# Fitting a nanobody to a cyanobacterial Hsp20 family protein

This site asks a binder to handle two kinds of chemistry at once. Hydrophobic side chains on the target's helices need covering, while charged groups on the same helices and a neighbouring loop need partners or access to water. The target is an Hsp20/alpha crystallin family protein from Cyanophyceae, possibly just one domain of it. All structures and binding outcomes here are computed, not measured.

Target sequence: MVQPQLNHNSTMRTVTTDDIQTWVPRSLARKHLGISDTQLRRDQTVLLELEVPGFDYEPYDEGFTADAFIVLRQFRELVRQKGRRHAIRDINQKMEQYYERS

Starting nanobody: QVQLQESGGGLVQAGGSLRLSCTTSGLTSSIPILSWFRQAPGEEREFVGAIVLVFGLPDYADSVKGRFTISRDNAKNTFYLQMNSLKTEDTAVYYCAALARDIPGRRRRLKYWGQGTQVTVSS

Co-folded model of the target and the binder:
Amino acid sequence: MVQPQLNHNSTMRTVTTDDIQTWVPRSLARKHLGISDTQLRRDQTVLLELEVPGFDYEPYDEGFTADAFIVLRQFRELVRQKGRRHAIRDINQKMEQYYERS
Amino acid sequence: QVQLQESGGGLVQAGGSLRLSCTTSGLTSSIPILSWFRQAPGEEREFVGAIVLVFGLPDYADSVKGRFTISRDNAKNTFYLQMNSLKTEDTAVYYCAALARDIPGRRRRLKYWGQGTQVTVSS
């Protein structure tokens, strides 16, 4: 059984530009972030538990949408800058402001 | 219904600047990610940059880093792409895109696109 790929079976002319999405496989995501699979799973768990807006991920996905990957990359940058505990605290504060404005 | 409308495109000389706007409407909540893409004739649509609103951090394609800036108007649902030091290679139709759900109950958001605005950089 062939797993779906980003824009698989489609060319630019057969897929509407309104529906084009970029897919980042897990192996490529790990290489870009410079982390182990264990660390990636840990980060995913945090982002899902916090319900970070824009991090749409299903438990059995073999990769990430481009938007989910951007969220993941920015989370890793926050962790690099200030450590995991401070990054999570900052995200919780930002999420309170984000949802209050909604 | 979610709608995005780009504006601010036009003709500009190389080395010049232009600011694009993306006005959002039909939303009941904030957009989590706003992205800019561009497409030149005969080319695939190319990522330009994005901002993740909860983090407030932008991300840019290497080809535009240092020249383009994404920002937003806190008082309105309008996002900007400030383009400086423009090159003829920047000529394209520019699109904004935002995540939203199109059907109640859908687990994964879809990306909605504006109609595009033409940017032409002459030498």

Numbering is sequential along each chain, without an antibody scheme. Every replacement is in the nanobody, and each step is compared with the running best, initially the starting design.

## Step 1: S29V and F55S

S29, in CDR1, has no steady target contact. F55, in CDR2, nestles among the target's V52, V71, Q74, F75, L78 and I91.

Predicted affinity is far lower, and the pair is dropped. V29 finds no partner. In a shifted pose, S55 hydrogen-bonds to target Q74 but otherwise reaches only L78. Serine probably leaves a hydrophobic pocket underfilled, although the two replacements are not tested separately.

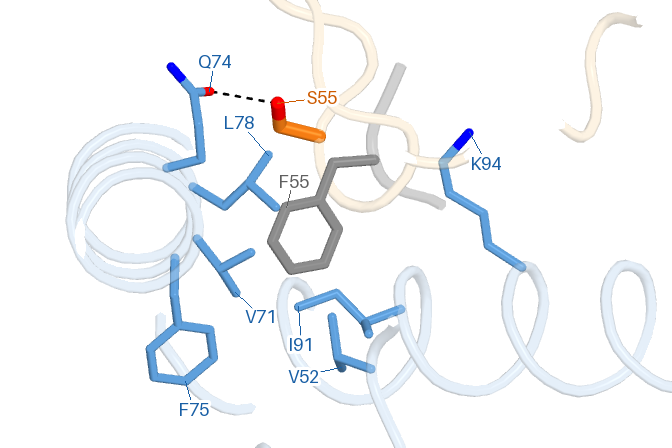
F55S beside target V71, Q74, F75, L78 and I91, with the old side chain gray, the new one orange and target residues blue. Throughout, dashed lines are the polar contacts of just the one model drawn; some don't hold up in repeat predictions, and the text doesn't count them.

## Step 2: P32A

P32, in CDR1, rests against the target's loop residues P53 and G54.

The replacement is predicted to be helpful and enters the running best. A32 touches only P53, but the pose adjusts: the binder's I31 backbone hydrogen-bonds to target Y98, and its R101 meets the same tyrosine. Some contacts elsewhere disappear. Removing proline's rigid ring may let CDR1 settle more comfortably.

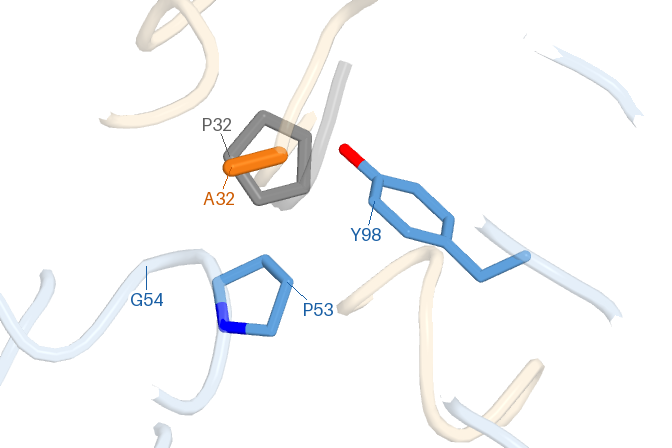
P32A with target P53, G54 and Y98.

## Step 3: V52Q and R108K

The binder's V52, in CDR2, lies against target V71 and Q74. R108, in CDR3, forms a salt bridge with target D56 and touches E58.

This design comes out far behind in the prediction and is discarded. Q52 trades its packing for a hydrogen bond to the backbone of target P53, while K108 has no steady partner. Either loss could matter, and keeping the positive charge does not preserve the salt bridge here.

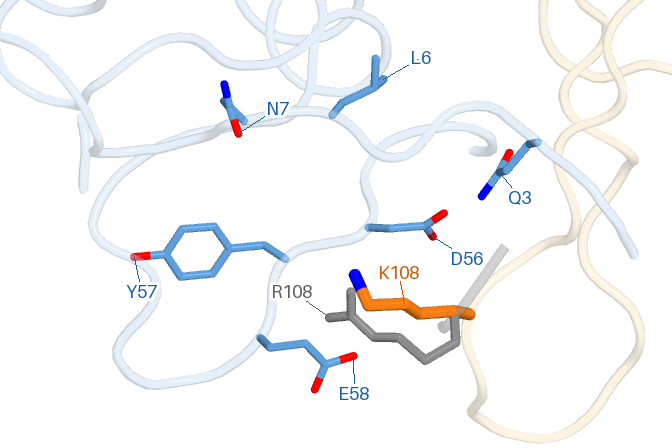
R108K near target D56, Y57 and E58.

## Step 4: L53F and R108Q

L53, in CDR2, leans on target Y98, and R108 pairs with target D56 beside E58.

The variant is expected to be a weaker binder, so the running best stands. Neither F53 nor Q108 holds a steady contact. The larger ring may fit poorly against Y98, and neutral glutamine cannot form a salt bridge, but their shares of the loss are unknown.

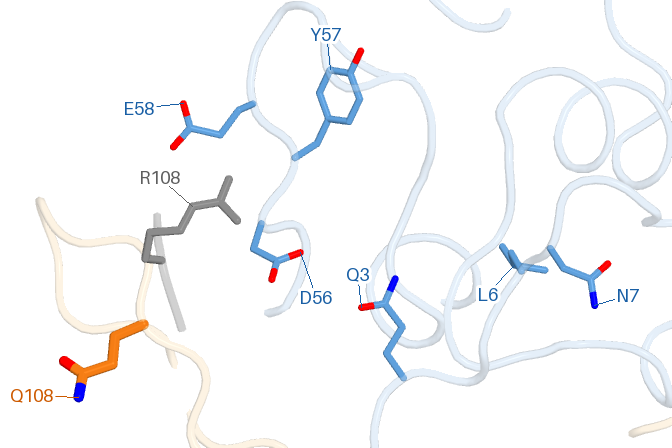
R108Q near target D56, Y57 and E58.

## Step 5: V54L and R109S

V54, in CDR2, contacts the target's P53, K94, M95 and Y98. R109, in CDR3, lies against target D56.

Predicted affinity is essentially unchanged, and the pair is not adopted. L54 keeps K94 and M95 and reaches target V52, but gives up P53 and Y98. S109 hydrogen-bonds to D56 through both backbone and side chain. Gains and losses may cancel, or both replacements may matter little.

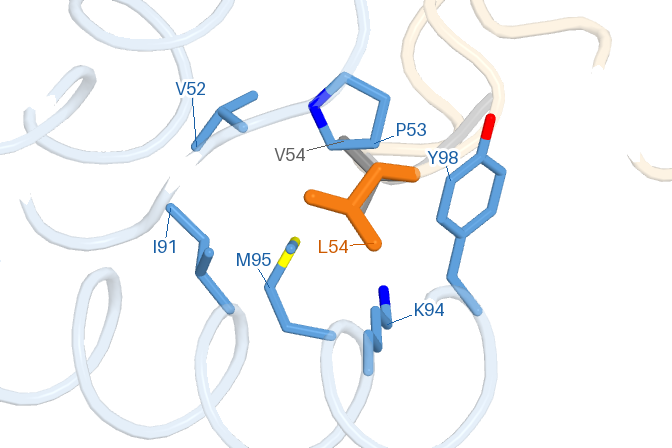
V54L among target V52, P53, K94, M95 and Y98, with the old binder laid onto the new pose.

## Step 6: L57N and R109S

L57, in CDR2, hydrogen-bonds to target Q74 through its backbone, while R109 rests on target D56.

Predicted affinity is higher, and both replacements are carried forward. N57 retains the backbone bond, S109 again hydrogen-bonds to D56, and the binder's R101 gains a salt bridge to that aspartate. Serine's short hydroxyl side chain plausibly suits this acidic spot, but R109S is never tested alone, so credit belongs to the pair.

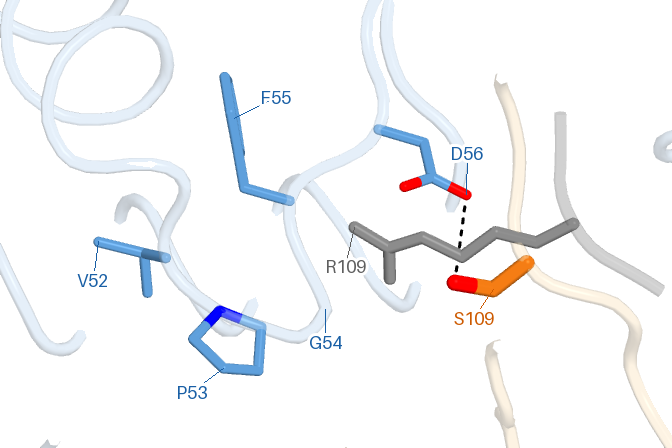
R109S beside target G54, F55 and D56.

## Step 7: I103A and L110F

I103 and L110 both sit in CDR3, and neither touches the target steadily.

Together the replacements are predicted to be harmful and are left out. The new residues also lack steady contacts, yet the pose shifts, and the binder loses R101's salt bridge to target D56 and S29's contact with target S102. An indirect effect on loop shape is possible.

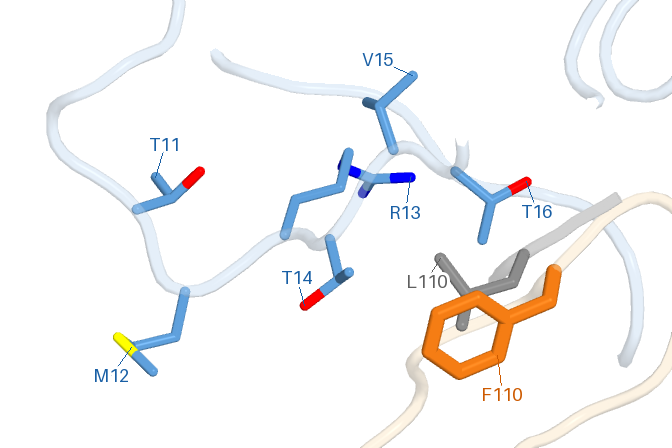
L110F with the target segment from T11 to T16.

## Step 8: L99N

L99, in CDR3, fits against target G54 and D67.

The variant comes out behind in the prediction and is set aside. N99 hydrogen-bonds to D67 but no longer reaches G54. Leucine's nonpolar bulk probably serves better than an amide, which must give up water to make its new bond.

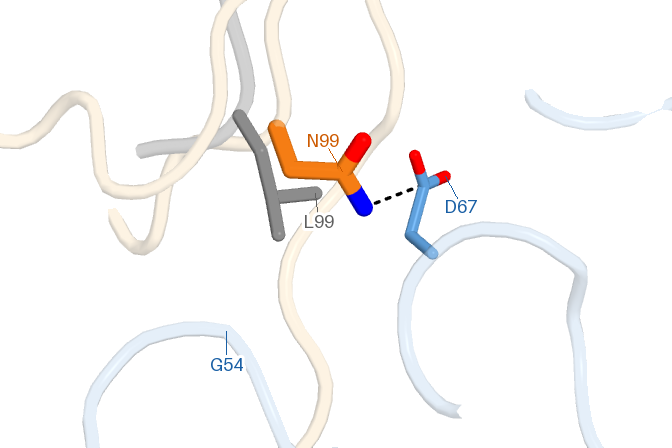
L99N with target G54 and D67.

## Step 9: L110F

This time only L110, which has no steady target contact, is replaced.

The replacement is predicted to be harmless but brings no gain, so leucine stays. F110 also finds no partner. This suggests that the loss in step 7 comes from I103A or from the combination.

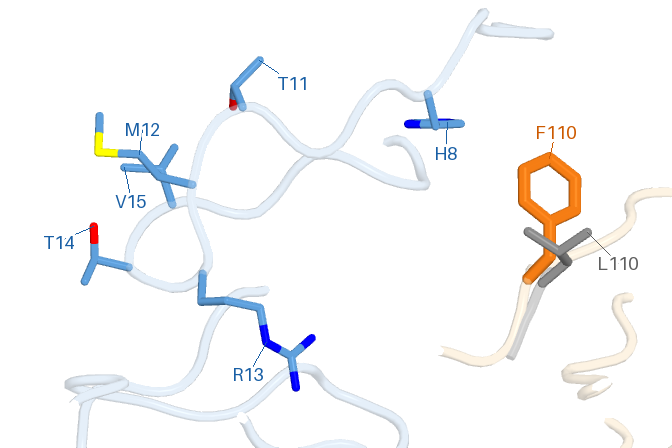
L110F with target H8 and the segment from T11 to V15.

## Step 10: A32T and R107S

A32 touches target P53, while R107, in CDR3, only grazes target E58.

The prediction puts this design about level with the running best, which is retained. T32 reaches both P53 and G54, and S107 hydrogen-bonds to E58. Meanwhile the binder's S29 and F55 lose contact with target S102 and F75, respectively, perhaps offsetting those gains.

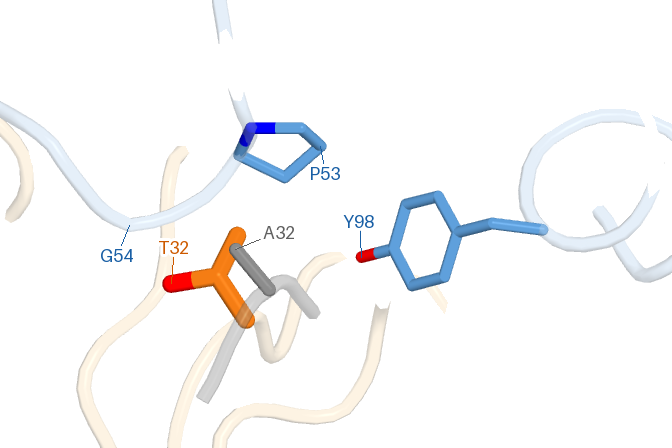
A32T with target P53, G54 and Y98.

## Step 11: L110I

L110, still without a steady partner on the target, becomes its isomer.

Predicted affinity hardly moves, and the replacement is not kept. I110 makes no steady contact either, so this position appears tolerant of different hydrophobic shapes.

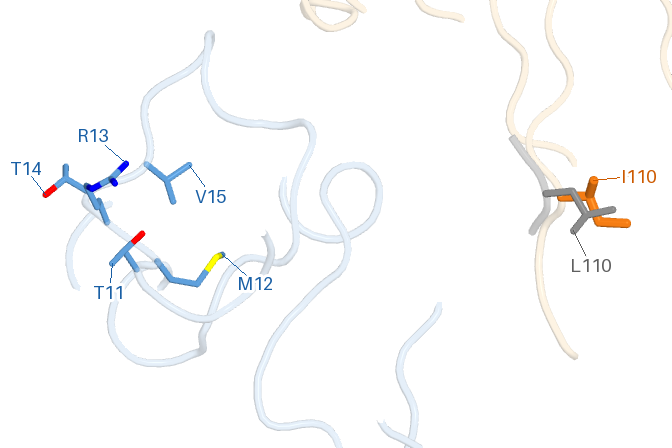
L110I with the target segment from T11 to V15.

## Step 12: Y112H

Y112, in CDR3, has no lasting contact with the target.

The variant is expected to bind about as well, and tyrosine remains. H112 likewise stays unengaged, which probably explains why a smaller ring makes little difference.

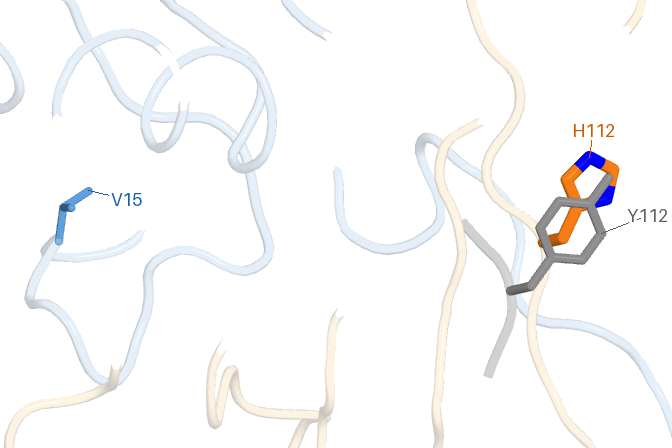
Y112H with target V15.

## Step 13: S109F

S109 holds target D56 through backbone and side-chain hydrogen bonds.

Predicted affinity is lower, so serine stays. F109 lies against target P53 and G54 instead, and both bonds are lost, as is the binder's N57 backbone bond to target Q74. A bulky nonpolar ring offers aspartate no good partner and may disturb neighbouring contacts.

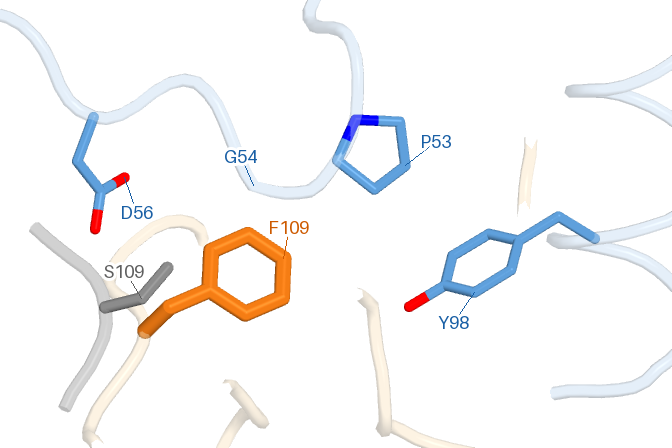
S109F with target P53, G54, D56 and Y98.

## Step 14: I33T and N57K

I33, in CDR1, contacts target G54 and D67. N57 makes its backbone bond to target Q74.

This design is expected to be a stronger binder and becomes the running best. T33 only brushes its partners, and K57 preserves the backbone bond. The gains appear in the framework: the binder's F37 meets target A66, F47 pairs backbones with target I20, and the Y60 backbone bonds to target R73. These may outweigh the lost side-chain bonds from R101 and S109 to target D56. Neither replacement can be credited alone.

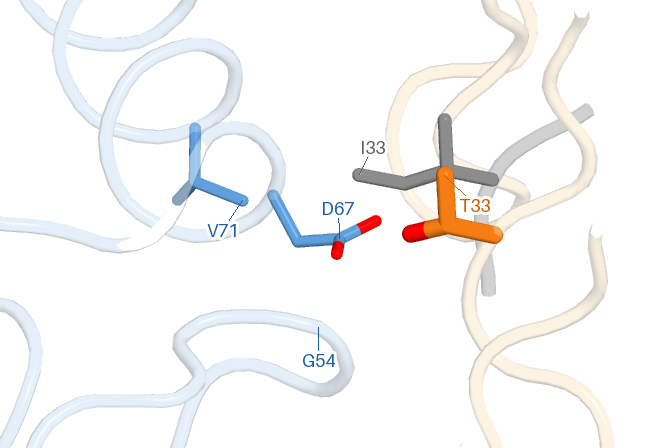
I33T with target G54, D67 and V71.

## Step 15: D59E and R108K

D59, in CDR2, touches target I70 and forms a salt bridge with R73. R108 now makes salt bridges to target D56 and D61, plus hydrogen bonds involving D56 and E58.

The pair is predicted to be harmful and is dropped. E59 keeps its bridge and adds a bond to target Q74, but K108 merely rests against D56 and E58. The framework contacts with target A66 and I20 also disappear. Lysine probably cannot reproduce arginine's broad bonding network, though the longer E59 may contribute.

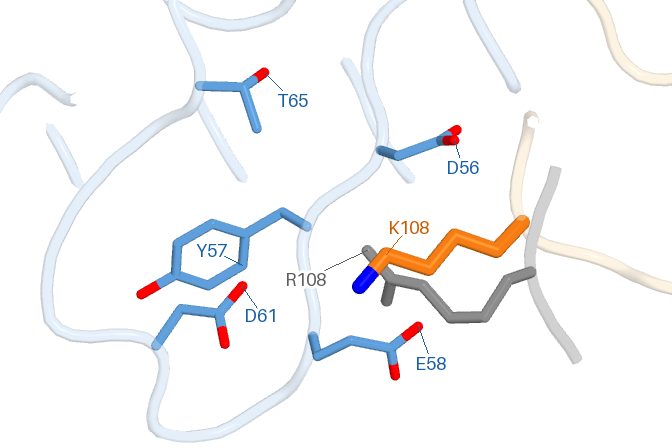
R108K with target D56, Y57, E58, D61 and T65.

## Step 16: D59Y and R101D

D59 pairs with target R73 beside I70, and R101, in CDR3, lies against target Y98 and Y99.

Predicted affinity is much lower, and the running best is unchanged. Y59 hydrogen-bonds to R73 but cannot form a salt bridge. D101 bonds to Y98 and loses Y99. The lost charge pair and the shorter, oppositely charged side chain at 101 are both plausible causes.

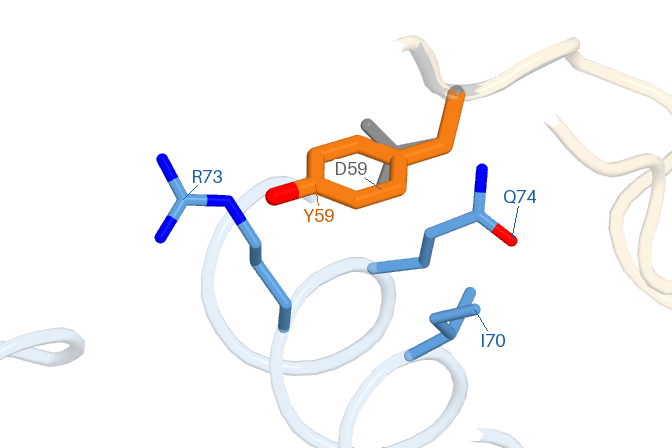
D59Y with target I70, R73 and Q74, with the old binder laid onto the new pose.

## What the predictions favor

The overall best comes from step 14 and carries P32A, I33T, L57K and R109S. Its predicted affinity is far higher than the starting design's, and its interface is modelled with confidence.

Final nanobody: QVQLQESGGGLVQAGGSLRLSCTTSGLTSSIATLSWFRQAPGEEREFVGAIVLVFGKPDYADSVKGRFTISRDNAKNTFYLQMNSLKTEDTAVYYCAALARDIPGRRRSLKYWGQGTQVTVSS

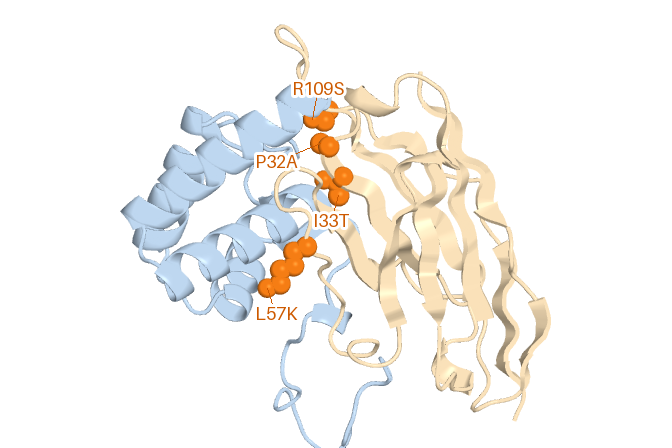
The whole final complex, with the target pale blue, the binder pale orange and side chains that differ from the start shown as orange spheres.

The predictions favor a hydrophobic centre in the binder's CDR2: aromatic F55 against target V71, L78 and I91, flanked by aliphatic V52, L53 and V54. Around it, they favor acidic D59 facing target R73, R108 facing target D56 and D61, and R101 along target Y98 and Y99. Most of this evidence comes from paired replacements.

Single replacements support alanine over proline at binder position 32, leucine over asparagine at 99, and serine over phenylalanine at 109. Position 57 binds through its backbone, while 110 and 112 tolerate the alternatives tried.

The predictions argue against trading hydrophobic packing for an isolated hydrogen bond, putting an aromatic ring at 109, or assuming that lysine can stand in for arginine at 108.